User: The target is the TIR domain of rat interleukin-1 receptor accessory protein-like 1.

Target sequence: KDYDAYLSYTKVDPDQWNQETGEEERFALEILPDMLEKHYGYKLFIPDRDLIPTGTYIEDVARCVDQSKRLIIVMTPNYVVRRGWSIFELETRLRNMLVTGEIKVILIECSELRGIMNYQEVEALKHTIKLLTVIKWHGPKCNKLNSKFWKRLQYEM

Starting minibinder: SKRELMRRFLRFFRSYARSQARYIISILRREGRGYRRIIRWIERRLDRFTLDDIRELIELLRRSRSRSRRYLISILQDVIDFYDNYYDYIERL

A model of the two together, with the target as the first chain:
Amino acid sequence: KDYDAYLSYTKVDPDQWNQETGEEERFALEILPDMLEKHYGYKLFIPDRDLIPTGTYIEDVARCVDQSKRLIIVMTPNYVVRRGWSIFELETRLRNMLVTGEIKVILIECSELRGIMNYQEVEALKHTIKLLTVIKWHGPKCNKLNSKFWKRLQYEM
Amino acid sequence: SKRELMRRFLRFFRSYARSQARYIISILRREGRGYRRIIRWIERRLDRFTLDDIRELIELLRRSRSRSRRYLISILQDVIDFYDNYYDYIERL
Repeated sequence: KDYDAYLSYTKVDPDQWNQETGEEERFALEILPDMLEKHYGYKLFIPDRDLIPTGTYIEDVARCVDQSKRLIIVMTPNYVVRRGWSIFELETRLRNMLVTGEIKVILIECSELRGIMNYQEVEALKHTIKLLTVIKWHGPKCNKLNSKFWKRLQYEM
Repeated sequence: SKRELMRRFLRFFRSYARSQARYIISILRREGRGYRRIIRWIERRLDRFTLDDIRELIELLRRSRSRSRRYLISILQDVIDFYDNYYDYIERL
């Protein structure tokens, strides 16, 4: 596999920014990639940074996820609202990888998600994934070097 | 088959569009009472919320004074982009 993980995250619209969403986005775009790549030495595929269009968008994402050992989803309320996981259910190869356990999914939950519209679809997604780990990010204090969050994530990688 | 894949996609798309339209209603209601006309327009179409309805709703939101209108429009644009991307995917099969 060319990559240790594919990182799935949905950026927050600037109009919806607040301190909480800002800390979540900083975690997803800066802190998590820096820790995994620079501190732990993993090779990440980050779509906004690394995707080179060669076909349809769906085909390109499917190829890059297929080249990765793991799928990491940074699941924020915004990710749920925008159904950021939809491509993984819709593309046949990706869905088969989730169902069979060919790819390990690490789901990082950044907020309490149970009350969000579409949450029942998140539960359906979780039941579809054969090899799933859920890790909770409780806020910026989780970012500290050697926190329980990083120990858990490194163990699950 | 390609035809069966398209049927499943369209069923999925209808559910997705309806869900986002309901979310938009909830945001507009939270914002205030000035959006009853838009909300009723959406509610009348929820059972058959088409791609053309999505485009019309974007225009209704653009003309509105909603503080959330850019955000709500972006949600609807995501739905359109999803449809277009999947159409391209099926076409290549």

All structures and binding outcomes here are computed predictions, not measurements.

Binder Tyr71, in helix 4, rests against target Gln16, and binder Asp88 grazes target Thr56. What happens to binding with Y71L/D88Q?

Reply: Predicted binding weakens, so the start remains the running best. Leu71 and Gln88 keep the same partners, and a few contacts appear elsewhere. The contacts don't explain the drop, and neither change can be blamed alone.

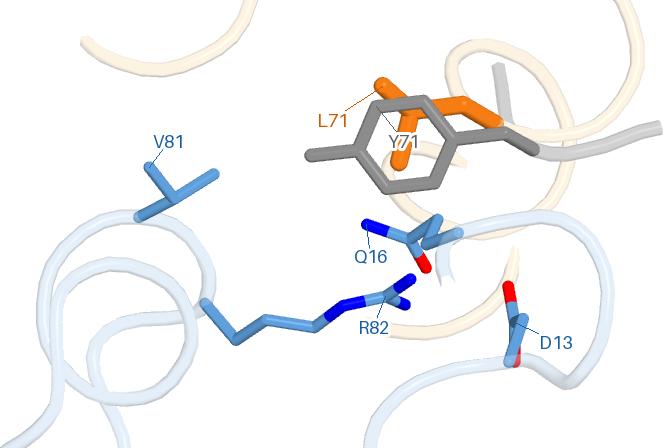
Y71L, with the old side chain gray, the new one orange, and target Asp13, Gln16, Val81 and Arg82 blue. Here and below, any dashes link polar atoms that lie close in one sampled model; the description keeps to bonds found in a majority of the models.

User: Ser15, in binder helix 1, just reaches target Arg83. Would the S15Q mutant bind less well than the running best?

Reply: No, it is predicted to bind about as well, and it isn't kept. Gln15 finds no lasting partner, suggesting this position contributes little.

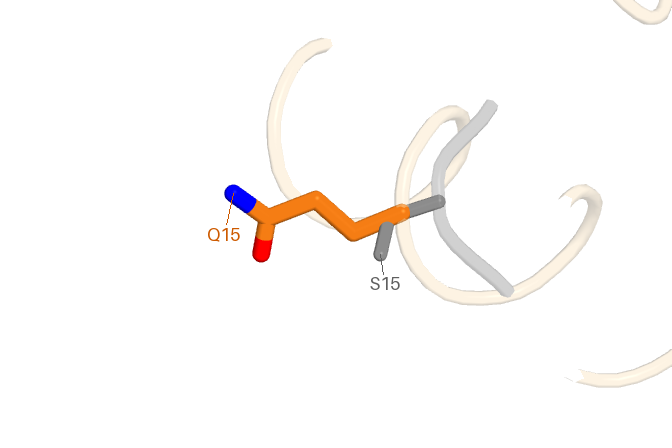
S15Q, with no target residue near enough to draw.

User: In binder helix 4, Ile75 brushes target Val81 and Arg82, while Tyr86 lies against target Ile58 and Leu90. Is I75W/Y86L worth synthesizing for tighter binding?

Reply: No, predicted binding is far worse, and the binder can no longer be placed reliably. Tryptophan may crowd the interface, or leucine may cover the hydrophobic patch less well; this pair cannot separate the two.

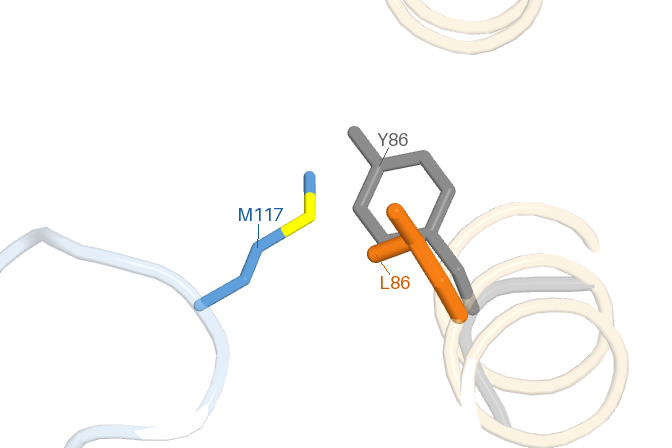
Y86L near target Met117, with the old binder laid onto the new pose.

User: Binder Arg70, in helix 4, forms a salt bridge with target Asp15. Can I order R70S without worrying about losing binding?

Reply: Yes, binding is expected to hold steady, though the change isn't carried forward. Ser70 only skims target Asp15, so the salt bridge seems dispensable.

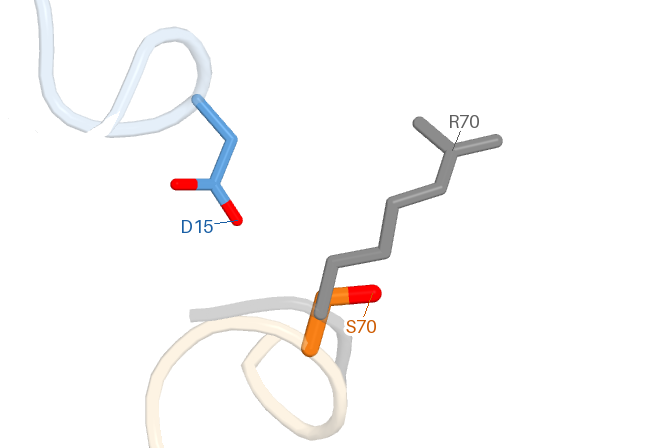
R70S beside target Asp15.

User: Binder Asn85, in helix 4, leans on target Tyr57. Does N85D improve binding?

Reply: Yes, slightly, in the prediction, and it becomes the running best. Asp85 makes only faint contact with target Tyr57 and Ile58. It adds negative charge at nearly the same size, but the contacts don't explain the gain.

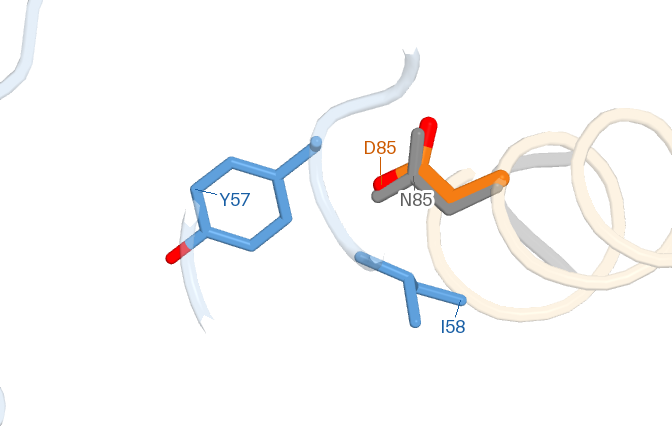
N85D beside target Tyr57 and Ile58.

User: Binder Ile75 lightly contacts target Val81 and Arg82. Should I75Y be avoided?

Reply: Yes, predicted binding drops sharply, and no reliable bound arrangement emerges. Both mutants with an aromatic ring here fare badly, suggesting there is too little room for one.

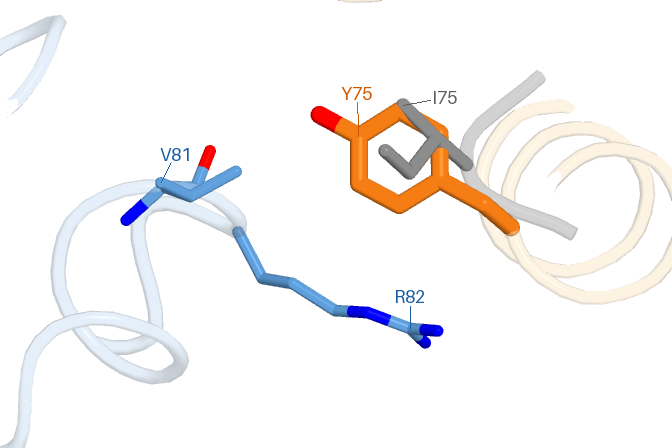
I75Y beside target Val81 and Arg82.

User: Binder Tyr89, in helix 4, sits against target Ile58, Glu59 and Glu91, hydrogen bonding to the last. What happens if we go with Y89K?

Reply: Modelled binding gets much weaker. The binder adopts a different pose, with Lys89 against target Pro53. A positive charge looks suited to the two glutamates, but apparently cannot replace the ring's packing.

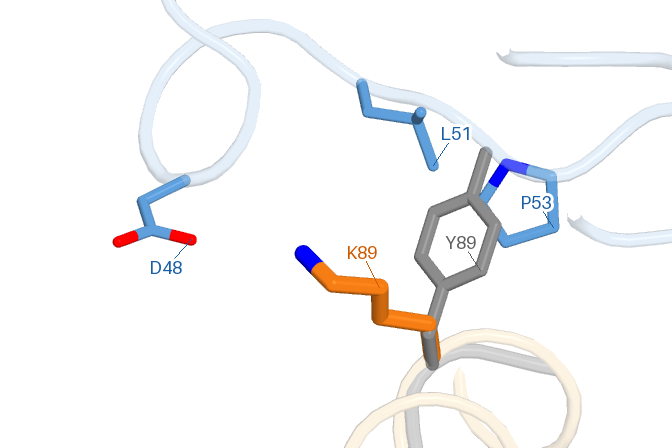
Y89K near target Asp48, Leu51 and Pro53, with the old binder laid onto the new pose.

User: Gln20, in binder helix 1, hydrogen bonds to the backbone of target Val81. Would Q20V bind less well than the running best?

Reply: Yes, far less well, by prediction. Val20 only grazes target Val81 and Asn118, and binder Phe12 trades target Arg83 for Glu89. Valine's short, nonpolar side chain cannot make the hydrogen bond, which probably helps position helix 1.

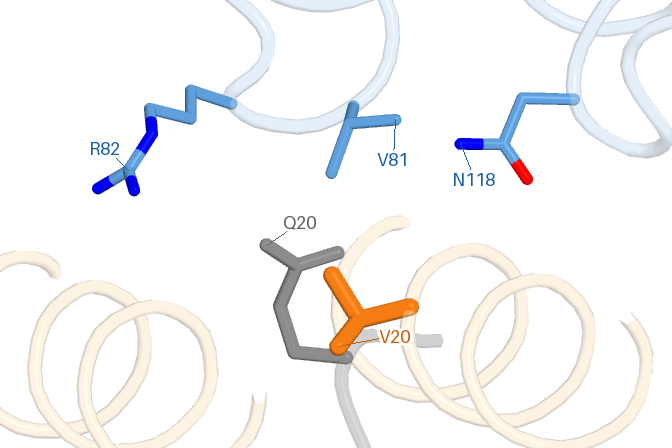
Q20V near target Val81, Arg82 and Asn118.

User: Binder Ser26, in helix 1, brushes target Met117. Is the S26I mutant worth making for tighter binding?

Reply: Probably not; computed binding looks unchanged, and the running best stays. Ile26 still hardly reaches the methionine, so the added hydrophobic surface seems to go unused.

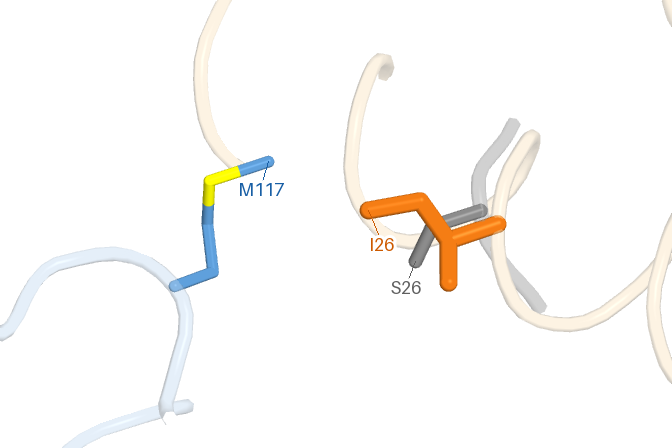
S26I beside target Met117.

User: Binder Ile54, in helix 3, has no lasting target contact, and binder Asp88, in helix 4, grazes target Thr56. Can I order I54V/D88R without risking binding?

Reply: Yes, binding is predicted to improve, and both changes join N85D in the running best. Arg88 settles against target Thr56, which binder Arg92 releases. Binder Asp85 now contacts that threonine too and hydrogen bonds to the backbone of target Tyr57 and Ile58. Replacing a nearby negative charge may help Asp85 settle, but neither change is tested alone.

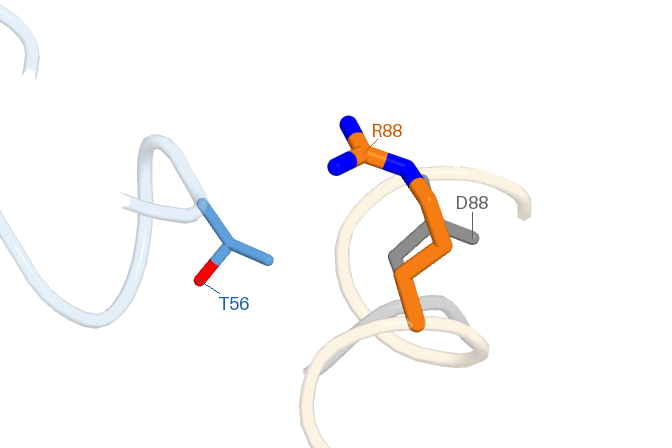
D88R beside target Thr56.

User: Binder Gln20 still bonds to the backbone of target Val81. Does Q20A improve binding?

Reply: No, it makes predicted binding far worse. Ala20 has no steady partner, and binder Phe12 leaves target Arg83 and Ser86. Since both alanine and valine do poorly, the likely problem is losing glutamine's reach and amide.

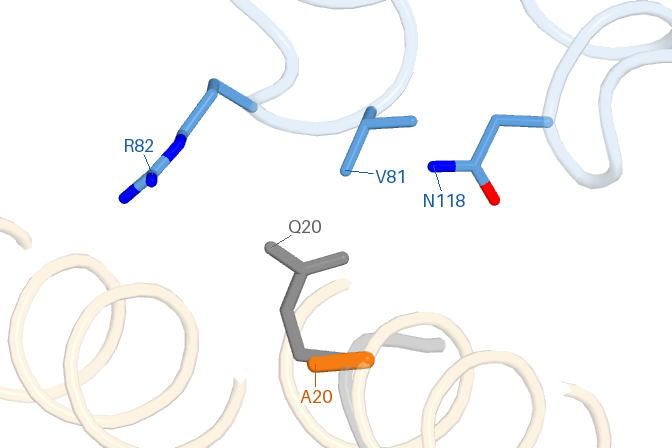
Q20A near target Val81, Arg82 and Asn118.

User: Binder Ser19, in helix 1, currently hydrogen bonds to target Glu121. Should S19G be avoided?

Reply: No, it slightly boosts predicted binding and joins the running best. Gly19 skims target Arg83 and Asn118, while binder Phe12 loses its contact with target Arg83 and binder Ser74 its bond to target Asp13. These losses don't explain a gain, and glycine usually destabilizes helices.

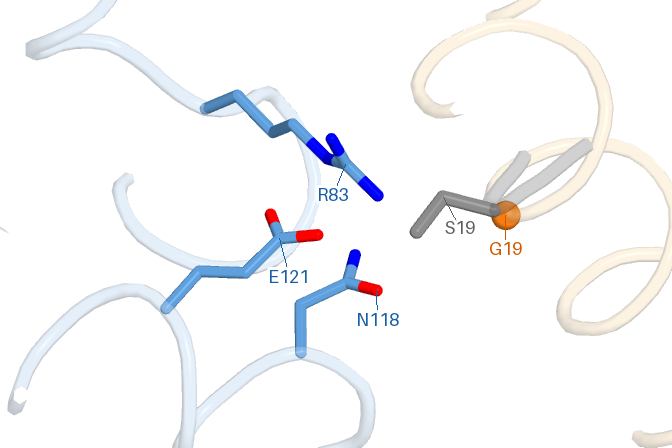
S19G near target Arg83, Asn118 and Glu121.

User: Binder Tyr16, in helix 1, lies against target Arg83. What happens to binding with Y16N?

Reply: Very little, according to the prediction, and Tyr16 stays. Asn16 hydrogen bonds to the same arginine, so a polar contact may compensate for the lost ring.

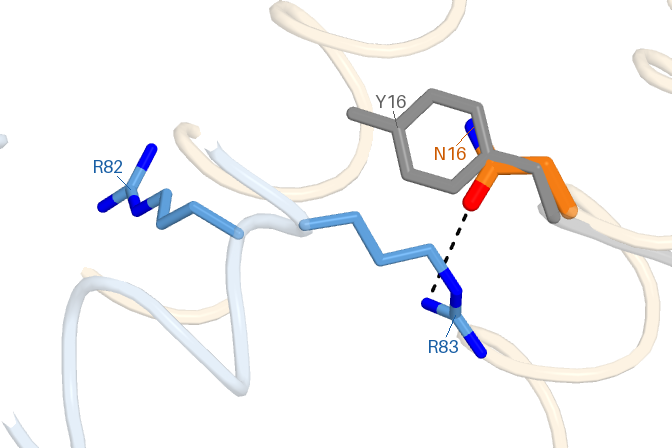
Y16N beside target Arg82 and Arg83.

User: Binder Tyr89 now touches target Thr56, Ile58, Glu59 and Glu91, keeping its hydrogen bond to the last. Would Y89R bind less well than the running best?

Reply: Yes, it is predicted to bind much less well. Arg89 still touches target Ile58 and forms salt bridges with both glutamates, though it loses target Thr56. Together with lysine, this suggests the site values an aromatic ring above complementary charge.

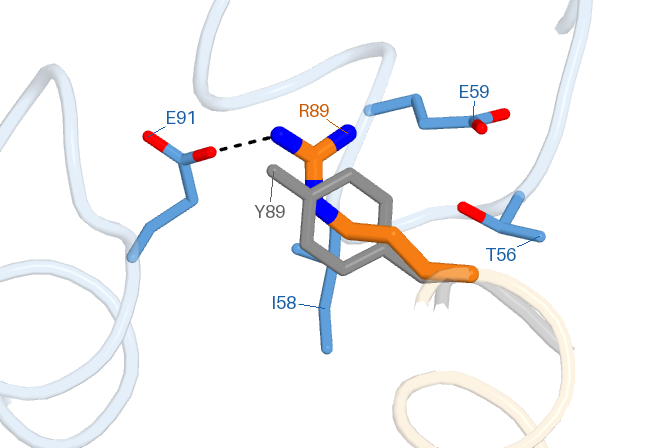
Y89R among target Thr56, Ile58, Glu59 and Glu91.

User: Binder Asp85 nestles against target Thr56, Tyr57 and Ile58, bonding to the backbone of the latter two. Is D85Y worth synthesizing for tighter binding?

Reply: No, expected binding is far worse. Tyr85 retains backbone hydrogen bonds to both but loses target Thr56, and binder Tyr89 loses target Thr56 and Glu59. The bulkier residue may disturb its neighbor, and the missing charge may also matter.

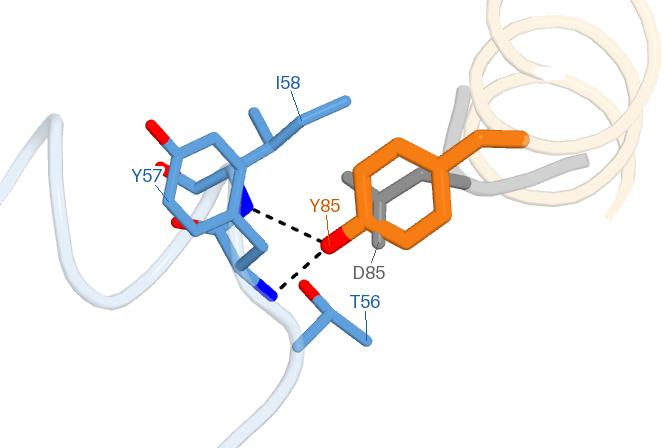
D85Y beside target Thr56, Tyr57 and Ile58.

User: Which design is best overall?

Reply: The S19G/I54V/N85D/D88R mutant, which has a confidently modelled interface and is predicted to bind far better than the start.

Final sequence: SKRELMRRFLRFFRSYARGQARYIISILRREGRGYRRIIRWIERRLDRFTLDDVRELIELLRRSRSRSRRYLISILQDVIDFYDDYYRYIERL

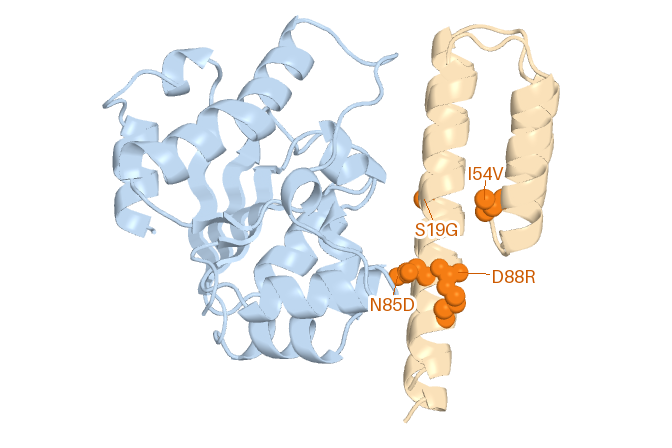
The final complex, with the target pale blue, the binder pale orange and side chains that differ from the start as orange spheres.

User: What does this target want from a binder?

Reply: The predictions favor an interface carried by binder helices 1 and 4. The clearest preferences are glutamine at 20, reaching the backbone of target Val81; tyrosine at 89, covering target Ile58 and bonding to target Glu91; and a compact aspartate at 85, against the backbone of target Tyr57 and Ile58. Binder Arg88 and Val54 help as a pair, and Gly19 helps slightly.

Binder Phe12, Phe82 and Tyr86 gather around target Leu90, while binder Asp78 and Arg92 form salt bridges with target Arg82 and Glu59, respectively. These look worth keeping, though none is changed alone. Binder positions 15, 16, 26 and 70 tolerate the replacements tried.

The predictions argue against large aromatics at binder position 75, tyrosine at 85, short nonpolar residues at 20, and lysine or arginine at 89, even with target glutamates close by.